The starting design was a 67-residue minibinder that lay against a β-rich transporter from Alphaproteobacteria, or possibly one domain of it. Its third strand paired with a target strand, extending the sheet, while its helix ran across the face of the neighbouring strands. None of these binders was made or tested, and all structures and binding effects are predictions.

The target sequence: MGSNRWSVAVQPGFLFNITPKWSVDLGGDVTIYGHNRHGLGGVEVEKDASYTALGWVNYNASDKTMFSAGATASWGGAETVGSIKGADVESTTVRAAWSQMLNPTTQFLMEVGHDVDAQNTFKRDTTLTLRLAKFF

The starting binder: PEIYIQLLKNERGTPILLIIILDKKKNIVFYFVIAIYDAKDDEEEYEIKELIYQTRRAVVQQFDKNN

Modelled complex:
Amino acid sequence: MGSNRWSVAVQPGFLFNITPKWSVDLGGDVTIYGHNRHGLGGVEVEKDASYTALGWVNYNASDKTMFSAGATASWGGAETVGSIKGADVESTTVRAAWSQMLNPTTQFLMEVGHDVDAQNTFKRDTTLTLRLAKFF
Amino acid sequence: PEIYIQLLKNERGTPILLIIILDKKKNIVFYFVIAIYDAKDDEEEYEIKELIYQTRRAVVQQFDKNN
């Protein structure tokens, strides 16, 4: 049986250009979930809204090169199966990124993230992301 | 104020609506993302969310540098 759940994420954000070299990007995410009425044994499965806070400090090394450091923190999203409520999910991740415009319409991104989980005593998951974006 | 609207798709096919609001000097003041998606489990949702965050950052940065 599939466990598909529709989700709607709404993410406001603000970009503050403090100086020509420094900017701050502050964002949020509120995600709302659909109810799953076809869980095991016909039991209703609900998921609380999830919340995420995002922040980045950006340094424009040049017009084409930017280095960033940031963090994301998430909470909420507890699931209720029938009358049994699960625990909230909490997560914190620190990040650093290198953004490079290769030409006016192409961006290369390298991002390193490290998960810090307040619910666990210790977590050292590190991720590396490489991405190429083309803008039209 | 000026409003820029862009409909995007990431590599998983998730539609992303990006709305960028500019002041009269064409500086980005506020931006807003709406995404609607299905996820099979928490791991897939994490991956979809990460792609959305990276996409919004890339577009906002490119828009900011071009304005």

The binder's strand, from Tyr31 to Ala39, made backbone hydrogen bonds along the target from Gly13 to Arg5. Its helix met mixed chemistry, including the target's charged Asp29, Arg95 and Arg131 and hydrophobic Trp56, Met66 and Phe135. Each variant was built on the best design so far, the parent sequence, and compared with it.

When introduced into the starting binder, Q62H had essentially no effect on predicted binding. Gln62, late in the helix, had hydrogen-bonded to the backbone of target Pro104 and rested against Phe135. Histidine kept only the Phe135 contact, suggesting that the hydrogen bond was worth little. The parent sequence stayed.

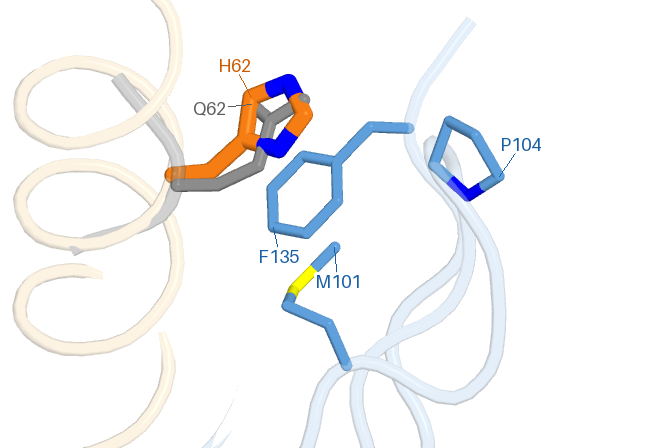
Q62H beside target Met101, Pro104 and Phe135, with the old side chain gray, the new one orange and target residues blue. Throughout, dashed lines are the polar contacts of just the one model drawn; the text follows the consensus of the predictions, so the two can differ.

Judged against the parent sequence, Y46F conferred improved predicted binding and was carried forward. Tyr46, in the helix, had no steady partner, whereas phenylalanine lay against target Arg124, as aromatic rings often do with arginine. Farther away, binder Asn27 gained backbone pairing with target Asn17, and Ile28 shifted from target Leu15 to Phe16. The gain may owe as much to this adjustment as to the ring itself.

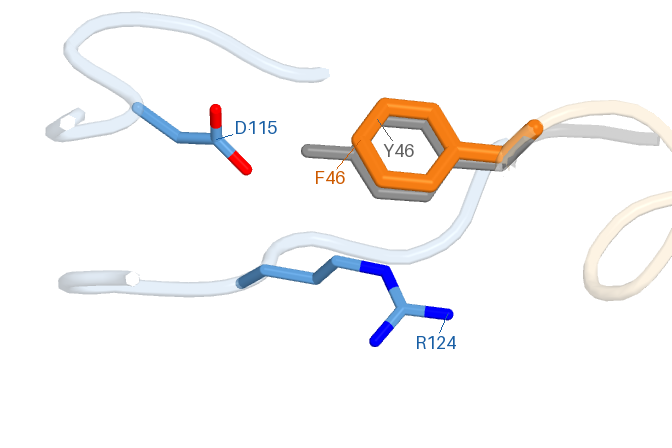
Y46F with target Asp115 and Arg124.

The variant carrying Y53Q underperformed the parent sequence in modelled binding and was dropped. From the middle of the helix, Tyr53 had leaned on target Gln11, Asp29 and Leu54 and hydrogen-bonded to Asp29. Glutamine only grazed Gln11 and Arg95, and binder Arg56 lost its hydrogen bond to Gln11. In this setting, glutamine apparently offered too little in place of the ring.

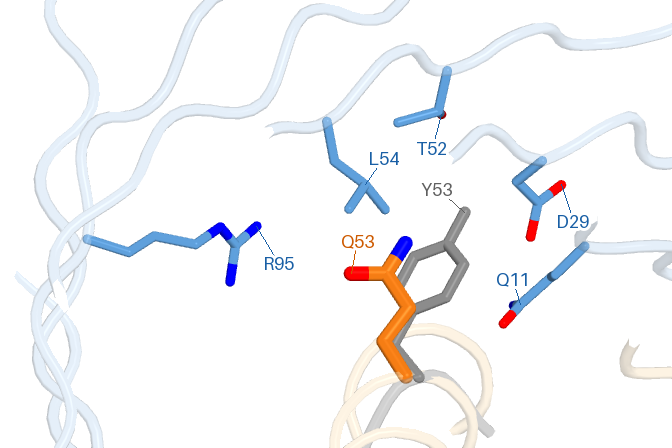
Y53Q among target Gln11, Asp29, Leu54 and Arg95.

Applied to the parent sequence, V33A strongly disfavored predicted binding. Alanine preserved this strand position's backbone pairing with target Gln11 but lost valine's side-chain contact with it, and the pairing with target Leu15 and Asn17 also went. Valine's β-branched side chain suits a strand much better than alanine does, so the swap probably cost both packing and strand stability.

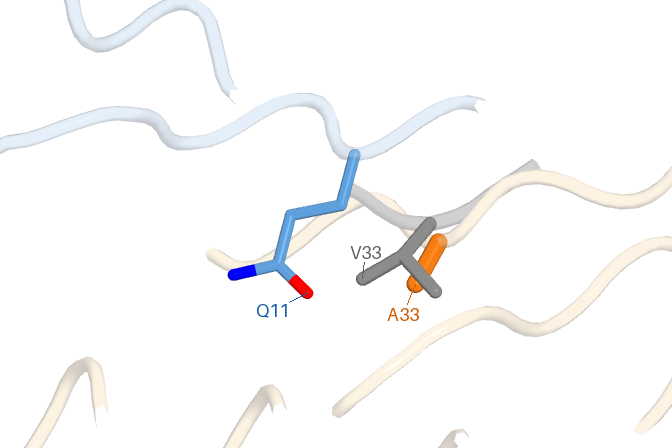
V33A opposite target Gln11.

Introducing E45M impaired predicted binding. Glu45, early in the helix, had both touched and hydrogen-bonded to target Tyr33. Methionine stayed against the ring and reached target Arg5, but made no hydrogen bond, and the backbone pairing with Leu15 and Asn17 was again lost. A polar partner for Tyr33 seemed more useful than added hydrophobic contact.

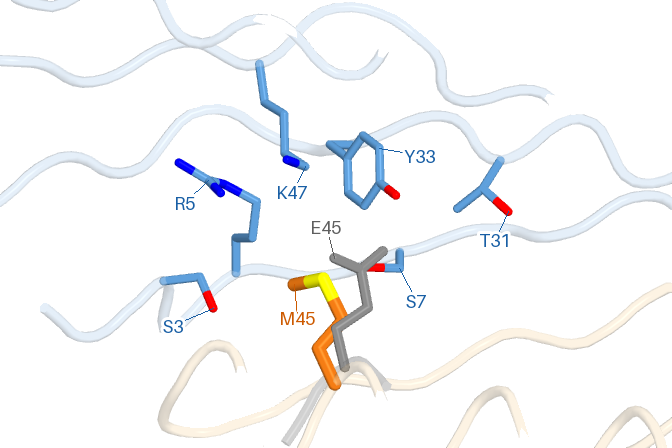
E45M near target Arg5, Thr31, Tyr33 and Lys47.

Relative to the parent sequence, F32E conferred diminished binding in the prediction. Phe32, on the pairing strand, had covered target Val10 and Pro12, and glutamate still touched both. The likely trouble was chemical, since a carboxylate is a poor neighbour for these nonpolar side chains. Binder Asn27 also lost its pairing with target Asn17.

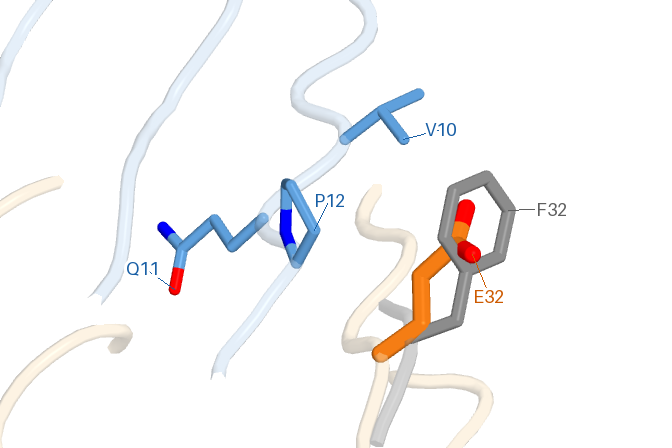
F32E against target Val10, Gln11 and Pro12.

With E43G, the binder was predicted to fall short of the parent sequence. Glu43, near the start of the helix, had formed a salt bridge with target Arg124, while glycine made no lasting contact. Glycine also tends to loosen a helix, so lost charge pairing and added flexibility could both have contributed. The parent sequence still carried only Y46F.

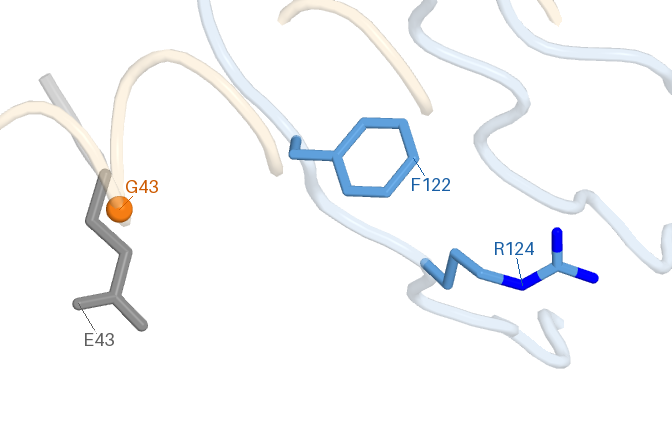
E43G near target Phe122 and Arg124.

Applied to that parent, K65R strongly favored predicted binding and was kept. At the far end of the helix, Lys65 had only brushed target Asn60 and Asp63. Arginine hydrogen-bonded to the backbone of Asp63 and lay against Met101. Its broad, flat guanidinium group can donate hydrogen bonds while covering a neighbouring side chain, which plausibly anchored this end. Binder Val60 also gained contact with target Leu15, and Ile36 with Trp6.

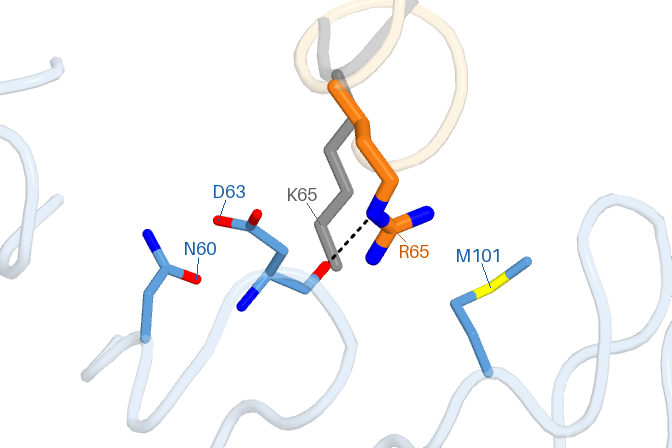
K65R with target Asn60, Asp63 and Met101.

When introduced into the new parent sequence, K49L severely impaired predicted binding. Lys49 had reached from the helix to form a salt bridge with target Asp29 and a hydrogen bond with Thr31. Leucine, shorter and uncharged, merely skimmed those residues and Ala9, and binder Asn27 let go of target Asn17. This polar patch appeared to need a long, positively charged partner.

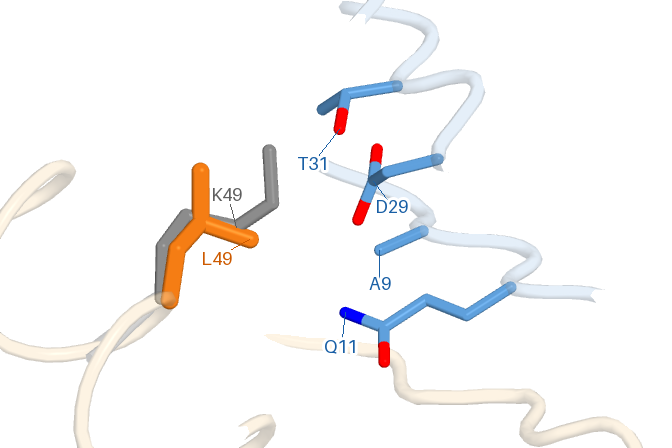
K49L facing target Ala9, Gln11, Asp29 and Thr31.

Judged against the parent sequence, Y53E weakened computed binding. Glutamate gave up tyrosine's contacts with target Gln11, Asp29 and Leu54 for a hydrogen bond to Trp56 and a salt bridge with Arg95. Attractive as these looked, they apparently did not repay what was lost, perhaps because polar groups must shed water before they can pair.

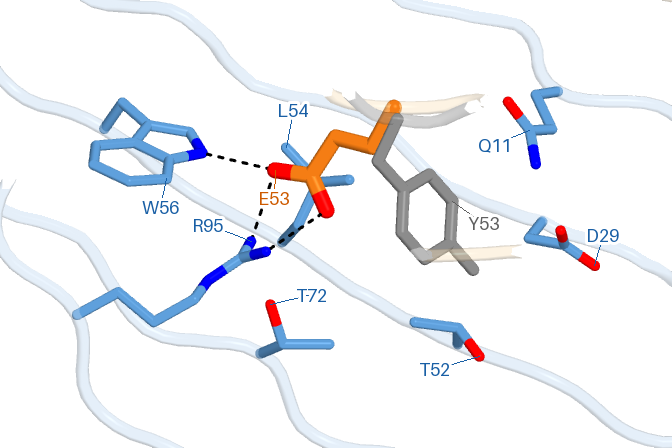
Y53E among target Gln11, Asp29, Leu54, Trp56 and Arg95.

The variant carrying A35L roughly matched the parent sequence in predicted binding and was not kept. Leucine maintained the strand's backbone pairing with target Ala9 and added side-chain contact with it, while binder Val29 and Phe30 lost contacts farther along. There seemed to be room for a larger residue, but no net reward for it.

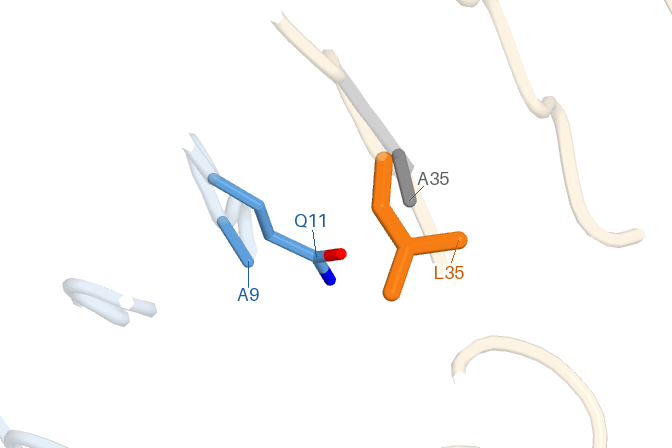
A35L opposite target Ala9 and Gln11.

Applied together, V29T and Y53D favored predicted binding, and both were carried forward. Thr29, β-branched like valine, kept the backbone pairing with target Leu15 but lost the side-chain contact. Asp53 gave up tyrosine's interactions and came only lightly against target Leu54 and Trp56. Elsewhere, binder Asn27, Ile28 and Tyr31 gained contacts with target Phe16, Phe14 and Pro12, respectively. The local contacts do not explain the improvement, and neither swap was tested alone. Tyrosine was evidently replaceable in this combination, although glutamine and glutamate had each fared worse.

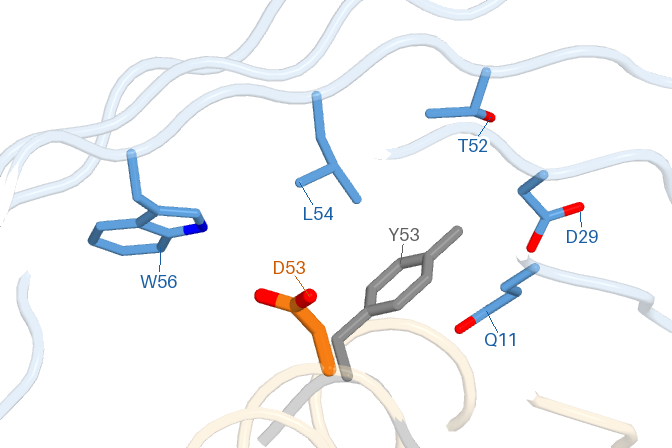
Y53D among target Gln11, Asp29, Leu54 and Trp56.

Introduced into this updated parent, R57M impaired predicted binding. Arg57, in the helix, had lain against target Trp56 while forming a salt bridge with Glu111. Methionine preserved only the tryptophan contact, and the salt bridge between binder Glu50 and target Arg95 also disappeared. Arginine probably suited the site because it served an aromatic and an acidic neighbour at once.

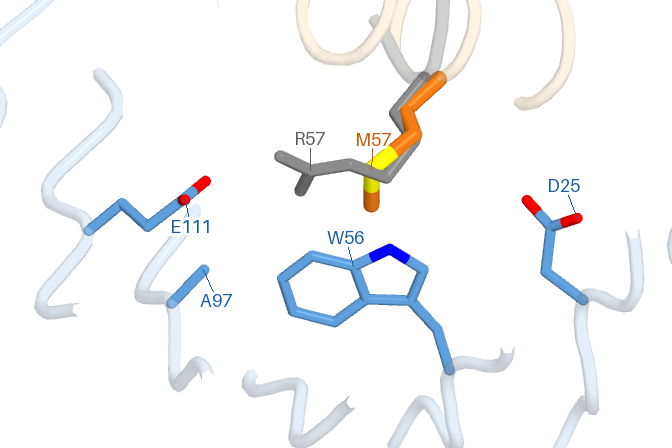
R57M with target Asp25, Trp56, Ala97 and Glu111.

Compared with the parent sequence, D53S and R56A together conferred greatly diminished predicted binding. Ser53 gained a hydrogen bond to target Gln11, where aspartate had been only loosely engaged. One helical turn away, Ala56 lost arginine's salt bridge with target Asp25 and found no substitute. That bridge is the more obvious suspect, but the effects of the two swaps cannot be separated.

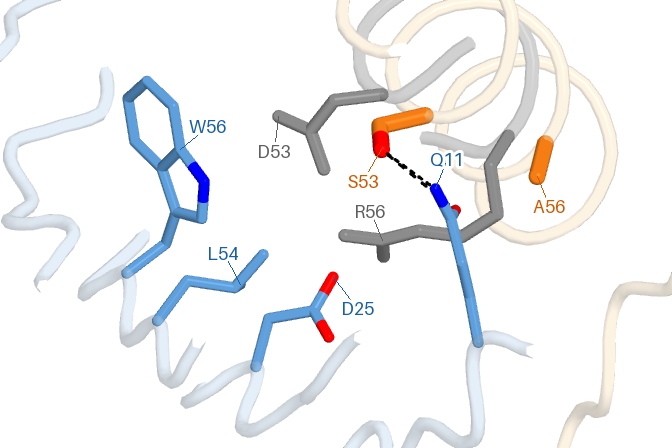
D53S and R56A near target Gln11, Asp25, Leu54 and Trp56.

The binder carrying E47N was about level with the parent sequence in modelled binding, so the parent stayed. Glu47, in the helix, had scarcely reached target Arg124, whereas asparagine hydrogen-bonded to it. Binder Asp42 also gained a hydrogen bond to target Thr121. These bonds to target loops may have been no better than those that water could supply.

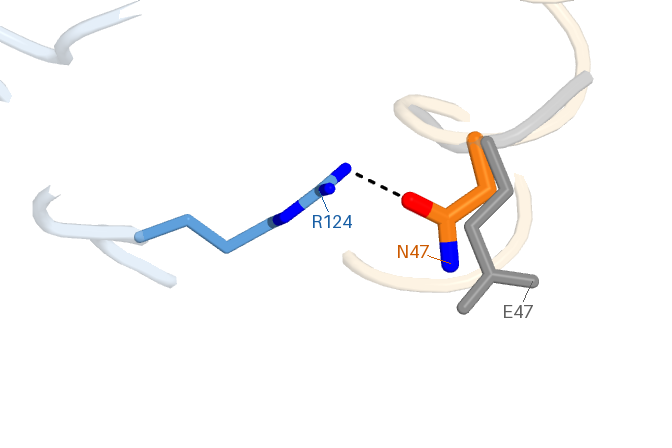
E47N beside target Arg124.

Applied to the parent sequence, E50W heavily disfavored predicted binding. Glu50 had projected from the helix to form salt bridges with target Arg95 and Arg124. Tryptophan spread over Arg95, Glu111, Val112 and Gly113 and hydrogen-bonded to Thr129, but could not balance the arginines' charge. The larger footprint was apparently a poor trade for the carboxylate.

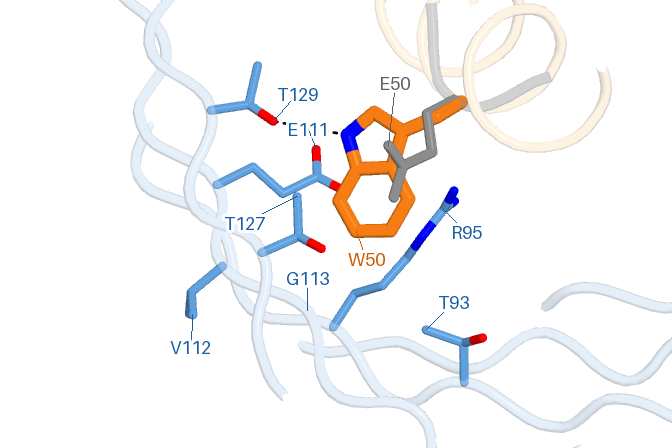
E50W among target Arg95, Glu111, Val112, Gly113 and Thr129.

When introduced into the parent sequence, F46D had little effect on predicted binding and was not adopted. Phe46 had rested against target Arg124, which aspartate hardly reached. The ring was therefore dispensable in this background, which cautions against crediting the earlier Y46F gain to its packing alone. A negative charge near the arginine may have compensated, though no salt bridge formed.

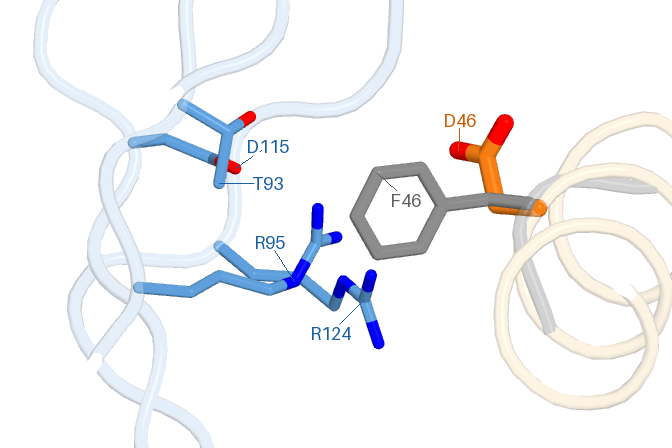
F46D near target Thr93, Arg95, Asp115 and Arg124.

Judged against the parent sequence, E50I with Q61H conferred much weaker predicted binding. Ile50 touched target Arg95 but lost the salt bridges to it and Arg124. Near the end of the helix, His61 kept glutamine's contact with target Met66, added Leu15 and Asn58, and hydrogen-bonded to Asp25 instead of Gln107. Losing Glu50 would fit the tryptophan result, although the histidine's share remains unknown.

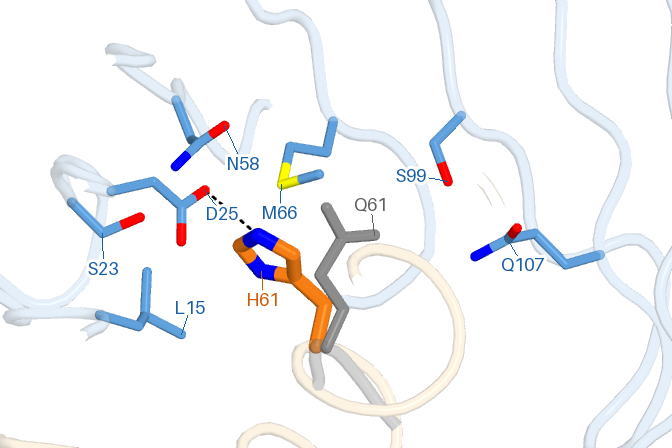
Q61H among target Leu15, Asp25, Asn58, Met66 and Gln107.

The best design overall carried V29T, Y46F, Y53D and K65R. Its predicted binding was far better than that of the starting design, and its interface was modelled with confidence.

The final binder: PEIYIQLLKNERGTPILLIIILDKKKNITFYFVIAIYDAKDDEEEFEIKELIDQTRRAVVQQFDRNN

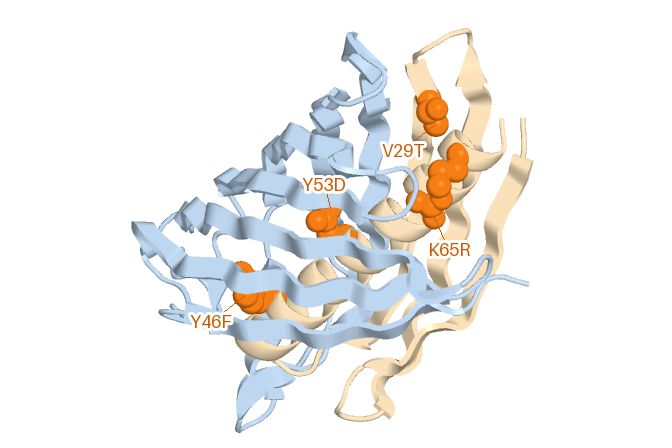
The final complex, with the target pale blue, the binder pale orange and the side chains that differ from the start as orange spheres.

The predictions favor a binder whose strand pairs along the target from Arg5 to Asn17, with a strand-forming residue such as Val33 opposite target Gln11 and a hydrophobic one such as Phe32 over target Val10 and Pro12. Along the helix, they mainly favor complementary charges: binder Lys49 for target Asp29 and Thr31, Glu50 for Arg95 and Arg124, Arg57 for Trp56 and Glu111, and probably Arg56 for Asp25. Glutamate was also preferred at binder positions 43 and 45, near target Arg124 and Tyr33. Arginine at 65, reaching target Asp63 and Met101, gave the largest predicted gain from a single swap.

Binder positions 35, 47 and 62 tolerated the swaps tried, and 46 accepted phenylalanine or aspartate. Position 53 was less clear, since aspartate was favored there only in company with Thr29. The predictions argue against trimming Val33, putting charge on the strand's hydrophobic contact, placing glycine in the helix, and exchanging salt bridges for hydrophobic side chains, even ones that touch more of the target.